Q: The target is the CheY-like receiver, AAA-type ATPase, and DNA-binding domain containing response regulator from Thermodesulfobacteriota, possibly just one domain of it.

Target sequence: MSARTILIIEDEMHMRRFLGTLFEMAGFEPLLARNGEEGIKAARTRKPGIILLDMMMPRQGGLVTYRQLKTEPDLAAIPVVVLSGVPRDTALHALPMLSAIHGFPLSEPEAYLEKPPKPDELVPLIERIMLERDAARAGNNTLPAP

Starting minibinder: MDELYRLLRENLDPEEAEEIIAEIERIKSPVIQKHLYKSIKYYVEFSPGSNKAFFAEFVRRLMRNFAEFDEEEEEEER

The predicted pose of the binder on its target:
């Protein structure tokens, strides 16, 4: 019920701290990761309610991190919102290629936002996704019908 | 830094702006000051509205958050 933890995977310090502060003020517990390796480790340890992923990270690319998040069974159910500096169509066309190359289907992210994100758009989007996820989890843990 | 202080003075009540500026001037790390400036500039550019109280709270929390995580991240960002 109080799982308002958001994992922010972003390599630029000013953006990572900006997002962390923004979501802290919105009532989340921010977890900050500087790259995909830190992000995966934090996701495994803390099981956040939602992940905000910068798709264009240079060391461990955002697509690779996304694949890892969605193929690891304990992590696959965590909603992922993608931030990217490339047009949406370009980023989303890469998902089918990764699926074909790895032989594993990858679902689309919960949402895709082009950088720079506006706080007034980003925070309500994240809150909406969390509410929808919480409602689905409540149904899964109790009677399936209201 | 002149631009950062101008942004703070334009978007905060005068007493609060000067309190925050004094806190920023006590930060010894140029790397942290640079990233603080970038974050505040981004907020001013892309946040709607001019709610001074919310902006002041954002800046104060941002400064605390930089202080809590600065040593490893500062080394990475150099």
């Amino acid at each position: 019920m109080s799982a308002r933890t958001i994992l922010i995977i972003e390599d630029e310090m000013h953006m990572r701290r900006f997002l962390g502060t923004l979501f802290e003020m919105a009532g989340f517990e921010p977890l900050l990761a500087r790259n995909g390796e830190e992000g995966i480790k934090a996701a495994r340890t803390r099981k956040p309610g939602i992940i905000l992923l910068d798709m264009m990270m240079p060391r461990q690319g955002g697509l690779v991190t996304y694949r890892q998040l969605k193929t690891e069974p304990d992590l696959a159910a965590i909603p992922v919102v993608v931030l990217s500096g490339v047009p949406r169509d370009t980023a989303l066309h890469a998902l089918p290629m990764l699926s074909a190359i790895h032989g594993f289907p990858l679902s689309e992210p919960e949402a895709y936002l082009e950088k720079p994100p506006k706080p007034d758009e980003l925070v309500p989007l994240i809150e909406r996704i969390m509410l929808e996820r919480d409602a689905a989890r409540a149904g899964n843990n109790t009677l399936p019908a209201p | 830094m002149d631009e950062l202080y101008r942004l703070l003075r334009e978007n905060l009540d005068p007493e609060e702006a000067e309190e925050i500026i004094a806190e920023i001037e006590r930060i010894k790390s140029p790397v942290i000051q640079k990233h603080l400036y970038k974050s505040i500039k981004y907020y001013v550019e892309f946040s709607p509205g001019s709610n001074k109280a919310f902006f002041a709270e954002f800046v104060r929390r941002l400064m605390r958050n930089f202080a809590e995580f600065d040593e490893e991240e500062e080394e990475e960002e150099r």

A: All structures and binding changes here are computed predictions, not laboratory measurements.

Q: What does Phe66Trp + Glu72Tyr + Glu73Arg do to the binder?

A: Predicted affinity decreases. In helix 4, Trp66 keeps phenylalanine's contacts with target Met13 and Arg17, while Tyr72 finds no steady partner. Glu73, in helix 5, forms salt bridges with target Arg16 and Arg17, and Arg73 loses them. Binder Arg61 and Glu76 lose their salt bridges too, and Asn65 its backbone hydrogen bond to target Arg17. Charge repulsion is a plausible cause, though it is not isolated. The starting design remains the template.

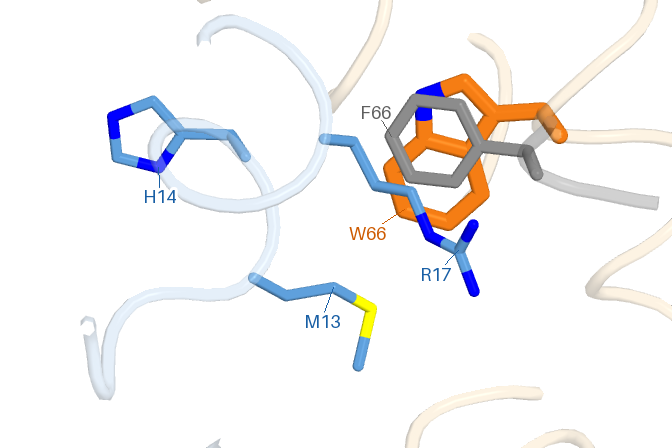
Phe66Trp near target Met13, His14 and Arg17, with the old side chain gray, the new one orange and target residues blue. The close-ups each come from a single predicted structure, whose polar contacts are dashed; some don't hold up in repeat predictions, and the text doesn't count them.

Q: And Glu72Val alone?

A: Predicted affinity is essentially unchanged. Binder Glu72 only grazes target Arg34, and valine makes no lasting contact, so there seems little to lose here. The template stays.

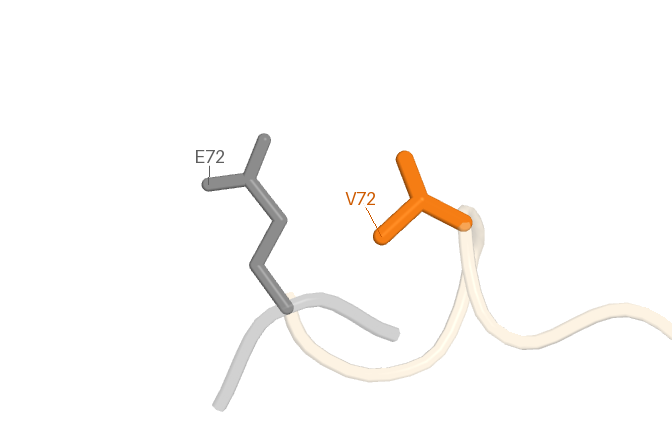
Glu72Val, with the old binder laid onto the new pose and no target residue close enough to draw.

Q: What about Tyr42Ala + Asn65Gln + Phe66Asn?

A: The calculation strongly disfavors it. In the template, helix 3's Tyr42 lies against target Met15, Phe18 and Pro116 and hydrogen-bonds to the Pro117 backbone. Binder Asn65 hydrogen-bonds with target Arg17, Thr21 and Glu24, and Phe66 covers Met13 and Arg17. The variant cannot be placed reliably. Removing two aromatic rings probably strips away buried surface, but the blame cannot be divided.

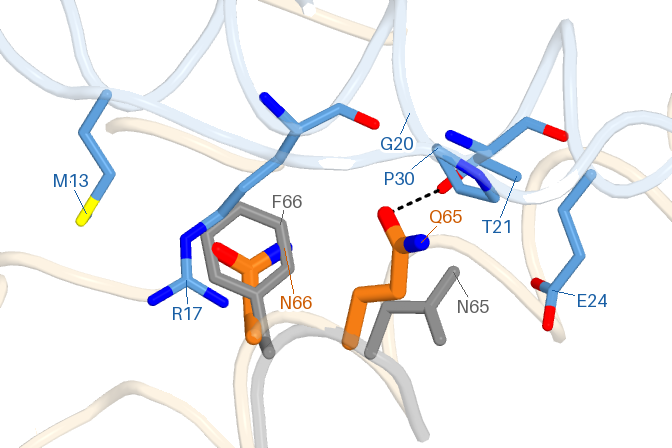
Asn65Gln and Phe66Asn with target Met13, Arg17, Thr21 and Glu24.

Q: How does His35Asp fare?

A: It is expected to hurt binding. Binder His35, in helix 3, rests against target Met13 and His14, and with aspartate the binding geometry becomes uncertain. A short, charged side chain may be costly to shield from water so close to the target.

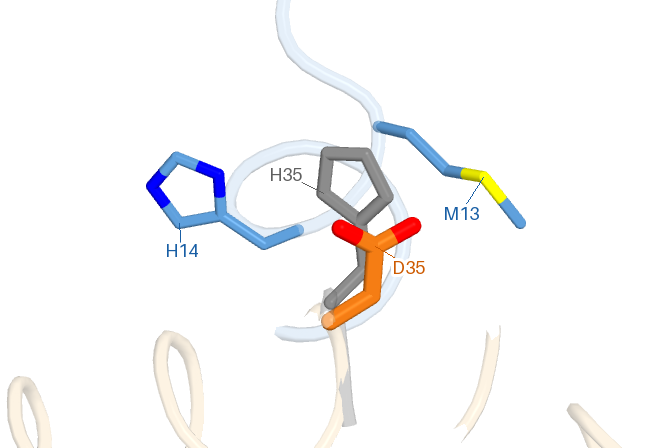
His35Asp beside target Met13 and His14.

Q: What happens with Phe58Tyr?

A: Predicted affinity decreases sharply. Binder Phe58, in helix 4, nestles among target Phe18, Thr21, Leu22 and Met25, and the tyrosine variant has no dependable placement. The only addition is a hydroxyl, which suggests this largely nonpolar patch lacks either room or a hydrogen-bond partner for it.

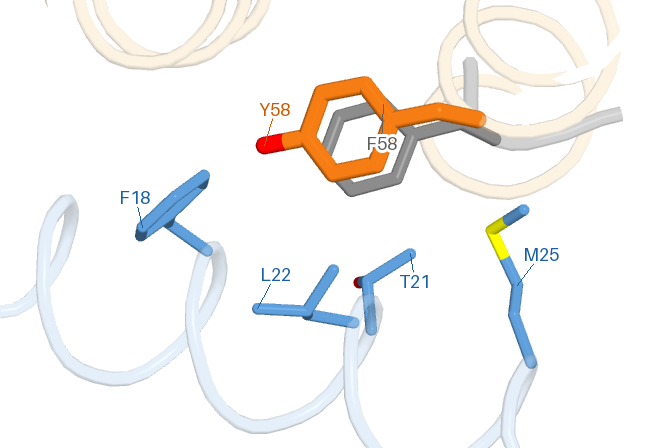
Phe58Tyr among target Phe18, Thr21, Leu22 and Met25.

Q: And Lys38Phe + Glu73Lys?

A: The pair is computed to be highly unfavorable. Binder Lys38 in helix 3 touches target His14, while Glu73 pairs with Arg16 and Arg17 and touches Arg34. No trustworthy complex emerges after the changes. As with Arg73, a positive charge facing arginines is a likely problem, although the bulky Phe38 could also contribute.

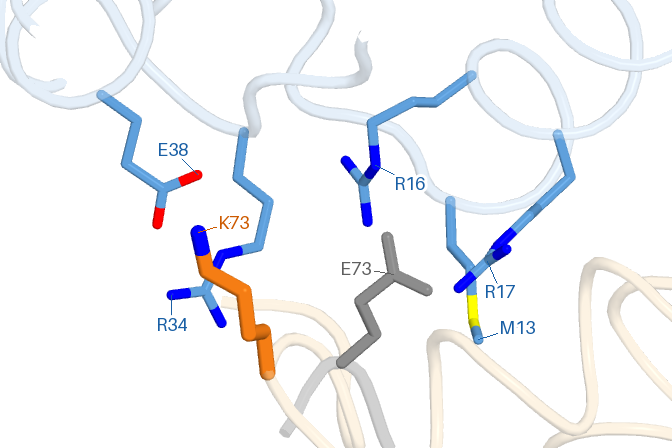
Glu73Lys laid onto the earlier design's pose, near target Met13, Arg16, Arg17 and Arg34.

Q: What does Tyr42Gln + Tyr43Asn + Asp70Thr give?

A: Predicted affinity decreases. Both binder tyrosines contact target Phe18, and Tyr42 also reaches Met15, Pro116 and Pro117. Asp70, in a binder loop, has no steady partner. The new arrangement is uncertain, but two smaller polar side chains would plausibly cover this hydrophobic surface poorly.

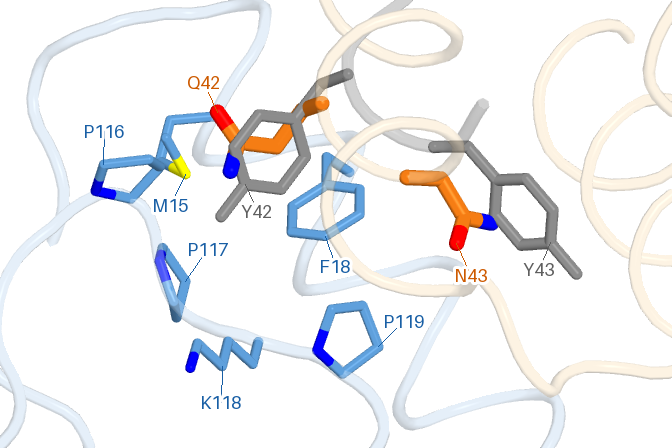
Tyr42Gln and Tyr43Asn near target Met15, Phe18, Pro116 and Pro117.

Q: How about His35Glu + Pro48Gln + Phe66Ile?

A: The calculation is neutral, so the template stays. Binder Glu35 keeps contact with target Met13 and hydrogen-bonds to the His14 backbone. Ile66 retains target Arg17 but loses Met13, and loop position 48 just brushes target Asp120 either way. A gain and a loss may cancel. Negative charge alone evidently does not explain the Asp35 result, so glutamate's longer reach may matter.

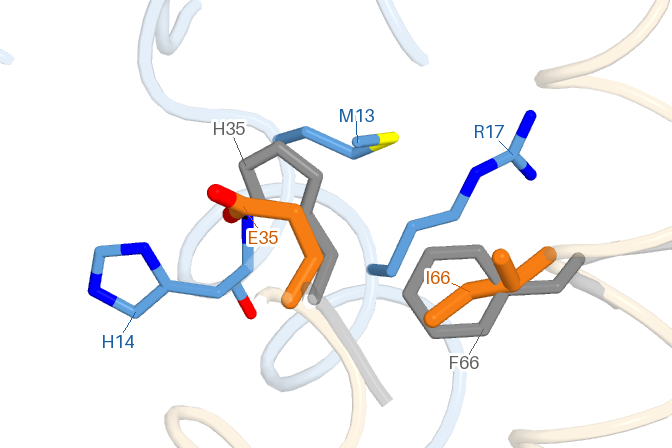
His35Glu and Phe66Ile with target Met13, His14 and Arg17.

Q: What is the effect of Leu62Phe?

A: It is disfavored by the calculation. Binder Leu62, one helical turn from Phe58, fits against target Arg17 and Thr21. Phenylalanine leaves the modelled complex ill-defined. Both side chains are hydrophobic, so the ring's size or shape is the likelier difficulty.

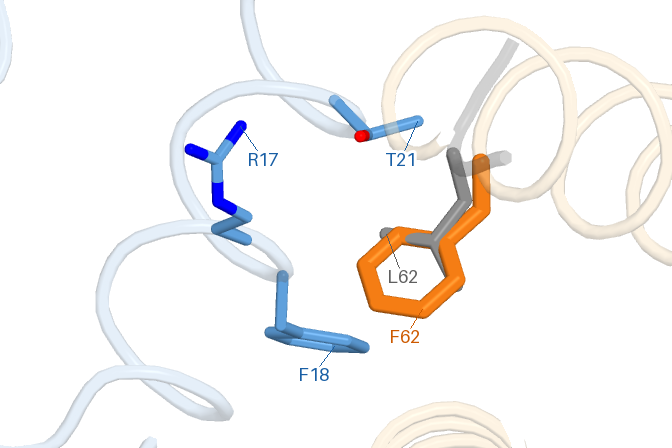
Leu62Phe beside target Arg17, Phe18 and Thr21.

Q: And Tyr43Gln?

A: Predicted affinity holds about level. Binder Gln43 still touches target Phe18, and His35 gains a hydrogen bond to the target's His14 backbone. Position 43 apparently does not need a ring, but the template keeps its tyrosine.

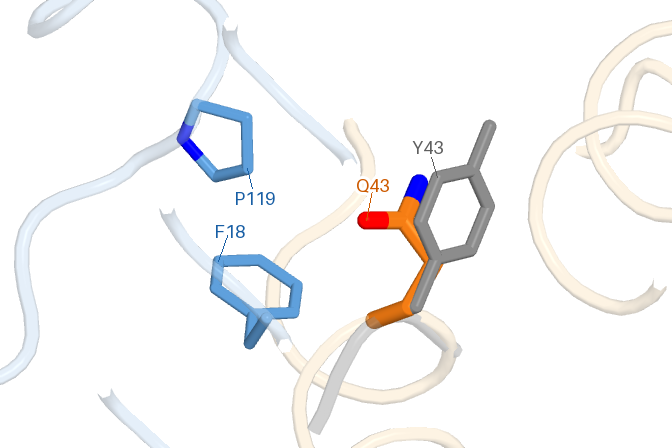
Tyr43Gln near target Phe18 and Pro119.

Q: What comes of Phe54Met + Glu77Lys?

A: This step is expected to hurt. Binder Phe54 in helix 4 leans on target Met25, which Met54 hardly reaches. Glu77 in helix 5 touches target Met13 and forms a salt bridge with Arg16, and Lys77 does neither. Weaker packing, charge reversal or both could be responsible.

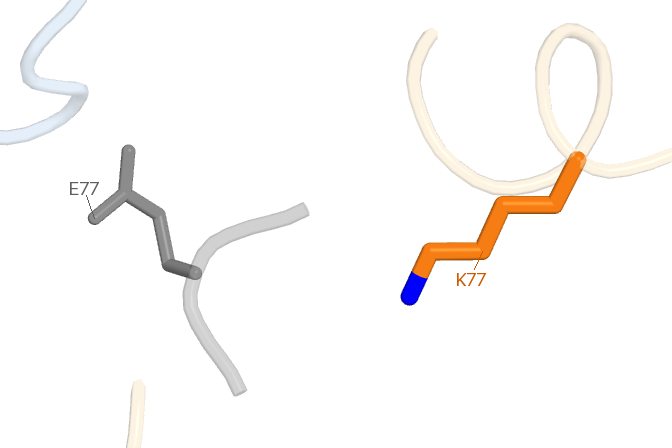
Glu77Lys, with the old binder laid onto the new pose and no target residue close enough to draw.

Q: What does His35Asn do?

A: Predicted affinity increases, and this becomes the template. Binder Asn35 preserves histidine's contacts with target Met13 and His14 and adds a hydrogen bond to the His14 backbone. Asparagine is about the size of aspartate, but it is neutral and can donate hydrogen bonds, which may explain their different results. The bond alone may not suffice, since it also appears in the neutral Glu35 and Gln43 variants.

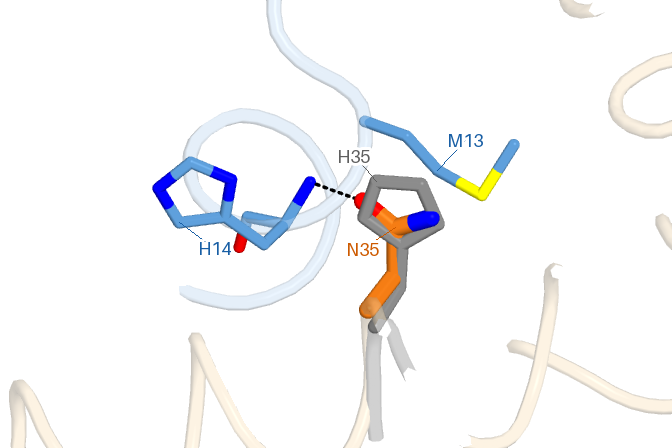
His35Asn beside target Met13 and His14.

Q: On that template, what about Phe69Glu + Glu73Val?

A: The computed effect is negligible, and neither change is kept. Val73 gives up glutamate's contact with target Met13 and its salt bridges to Arg16 and Arg17. In the binder loop, where Phe69 touches only Arg17, Glu69 takes over all those interactions. The arginines seem to want a nearby carboxylate, which can come from either position.

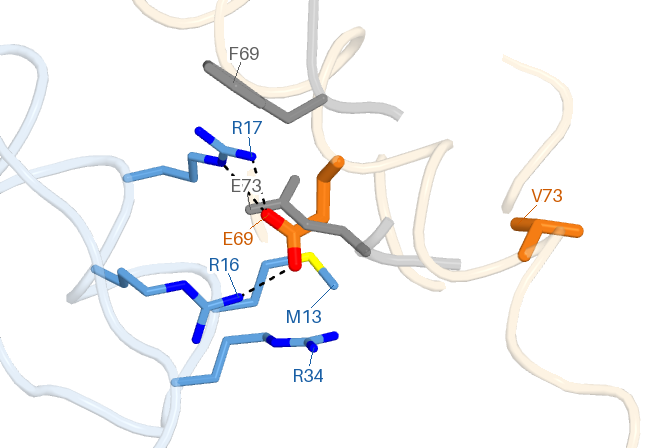
Phe69Glu and Glu73Val with target Met13, Arg16, Arg17 and Arg34.

Q: How does Arg61Leu fare?

A: It is computed to be unfavorable. Binder Arg61, in helix 4, forms a salt bridge with target Glu24 and lies against Met25. Leucine touches Thr21 and Glu24 instead, with no charge to offer. On this template, the new packing apparently does not repay what is lost.

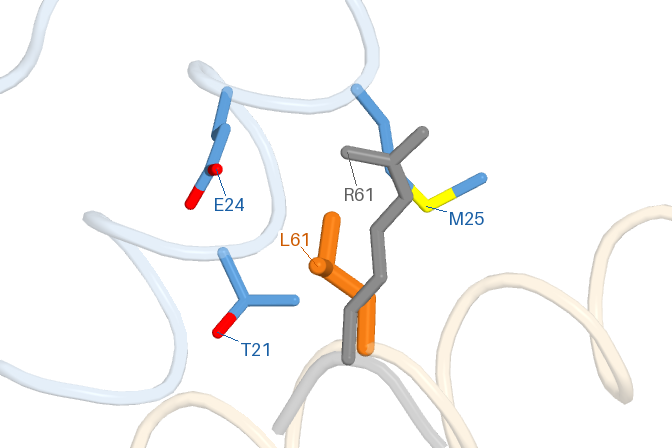
Arg61Leu near target Thr21, Glu24 and Met25.

Q: And Glu57Arg + Phe69Gln + Arg78Gln?

A: The calculation favors it, so all three changes enter the template. The contacts offer little explanation. Arg57 in helix 4 has less contact with target Met25 than glutamate does, Gln69 touches target Arg17 just as phenylalanine does, and terminal position 78 stays out of steady contact. Binder Arg61 gains packing against target Thr21 and Glu24, which may contribute, but no single change can be credited.

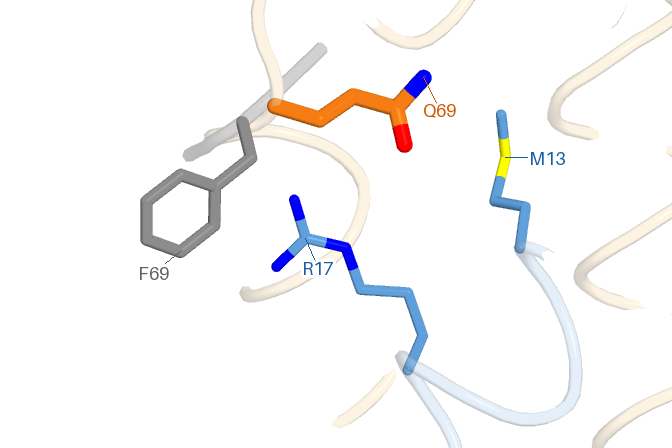
Phe69Gln beside target Met13 and Arg17.

Q: What happens with Leu8Ile + Ser39Ala + Arg61Leu?

A: Predicted affinity stays about the same, as does the template. Binder position 8, in helix 1, has no steady target contact. Ala39 in helix 3 trades serine's hydrogen bond to the target's His14 backbone for simple packing. Leu61 again gives up the Glu24 salt bridge and Met25, and binder Phe58 loses target Leu22. The contacts do not show why Leu61 is tolerated here; the companion changes or the newer template may compensate.

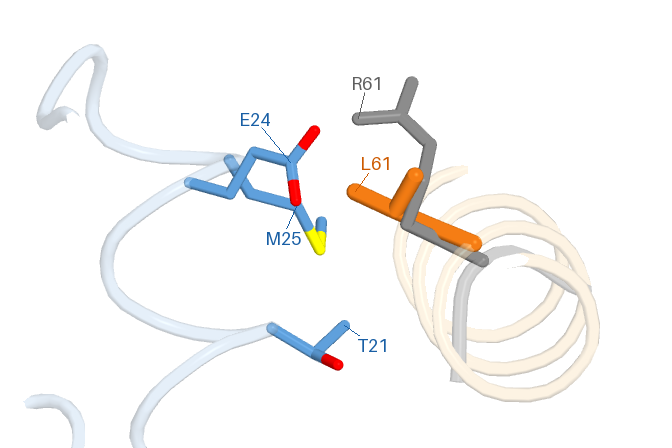
Arg61Leu with target Thr21, Glu24 and Met25.

Q: What about Asn35Lys?

A: Predicted affinity decreases steeply. Binder Asn35 sits against target Met13 and His14 and hydrogen-bonds to the latter's backbone, whereas the lysine variant has no reliable binding mode. A long, positive side chain may fit poorly here, near the target's Arg16 and Arg17.

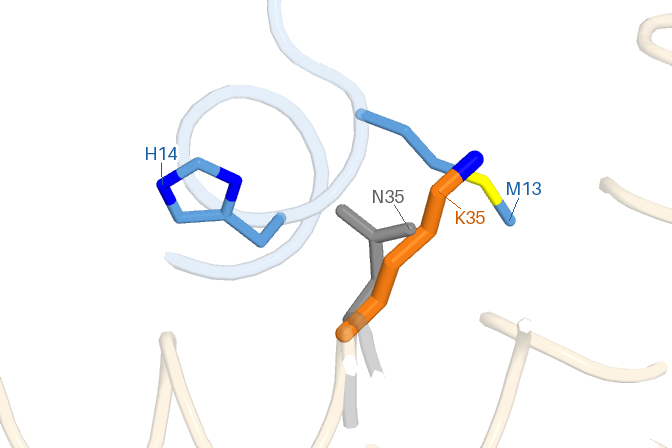
Asn35Lys beside target Met13 and His14.

Q: And Tyr42Phe + Leu62Ala?

A: This is expected to hurt considerably, and the new contacts cannot be read with confidence. Phe42 lacks the hydroxyl that can bond to the target's Pro117 backbone, while Ala62 removes most of a side chain that fills space against target Arg17 and Thr21. A gap at binder position 62 is a plausible cause, but the two effects are not separated.

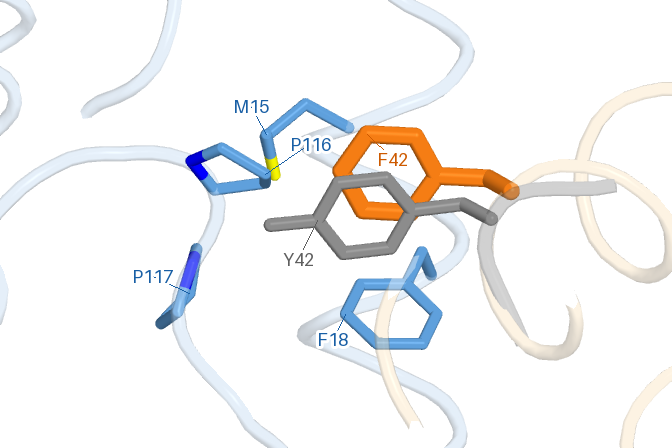
Tyr42Phe near target Met15, Phe18, Pro116 and Pro117.

Q: What does Tyr42Leu + Phe46Gln do?

A: It is computed to be favorable and becomes the template. Binder Leu42 keeps target Met15 and Phe18 but releases Pro116 and Pro117, including the hydrogen bond. One turn along helix 3, Gln46 extends phenylalanine's contact with target Pro116 to Pro117 and Lys118. The pair seems to share the work, with leucine on the hydrophobic patch and glutamine along the target loop. Tyrosine's hydrogen bond is thus dispensable in this combination.

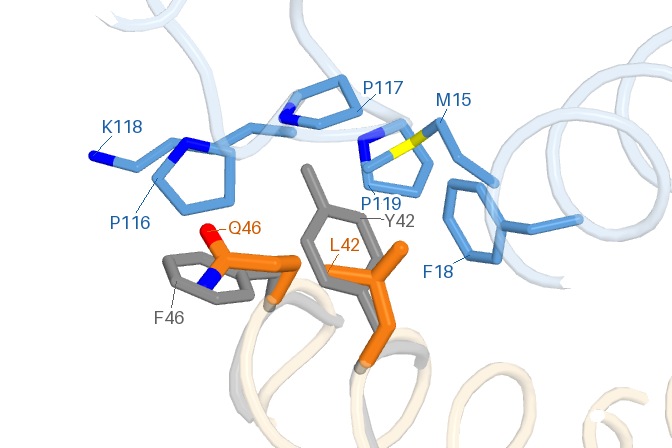
Tyr42Leu and Phe46Gln with target Met15, Phe18, Pro116, Pro117 and Lys118.

Q: Which design is best overall?

A: This last template, carrying His35Asn + Tyr42Leu + Phe46Gln + Glu57Arg + Phe69Gln + Arg78Gln. Its predicted binding is far better than the start's, and its interface is modelled with confidence.

Final sequence: MDELYRLLRENLDPEEAEEIIAEIERIKSPVIQKNLYKSIKLYVEQSPGSNKAFFARFVRRLMRNFAEQDEEEEEEEQ

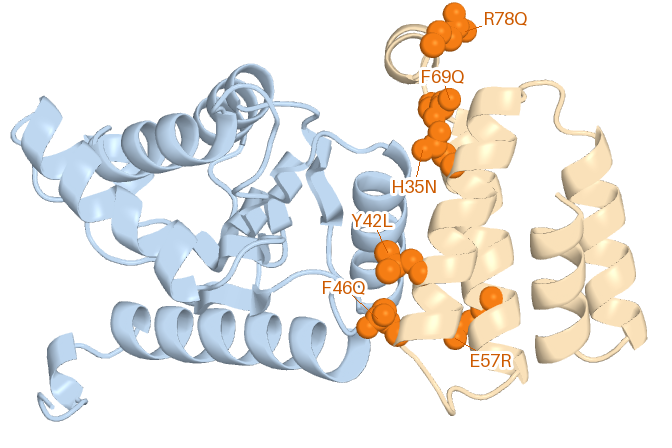
The final complex, with the target pale blue, the binder pale orange and side chains that differ from the start as orange spheres.

Q: What does this target want from a binder?

A: The predictions favor close-fitting hydrophobic side chains over target Met15, Phe18, Thr21, Leu22 and Met25. The binder supplies Phe58 and Leu62, flanked by Phe54 and by Leu42, which is favored together with Gln46. Position 43 tolerates glutamine.

Around that core, they favor a small neutral amide at binder position 35, bonding to the target's His14 backbone. The best design also retains Ser39 there, Asn65 bonding to target Thr21 and Glu24, and Phe66 over Met13 and Arg17. Target Arg16 and Arg17 appear to want carboxylates, from binder position 73 or 69, supported by Glu76 and Glu77. Arg61 suits target Glu24, though its importance depends on context.

The calculations argue against tyrosine at binder position 58, phenylalanine at 62, and aspartate or lysine at 35. Less certainly, since they appear only in combinations, they also disfavor alanine at 42 or 62 and positive charges at 73 or 77.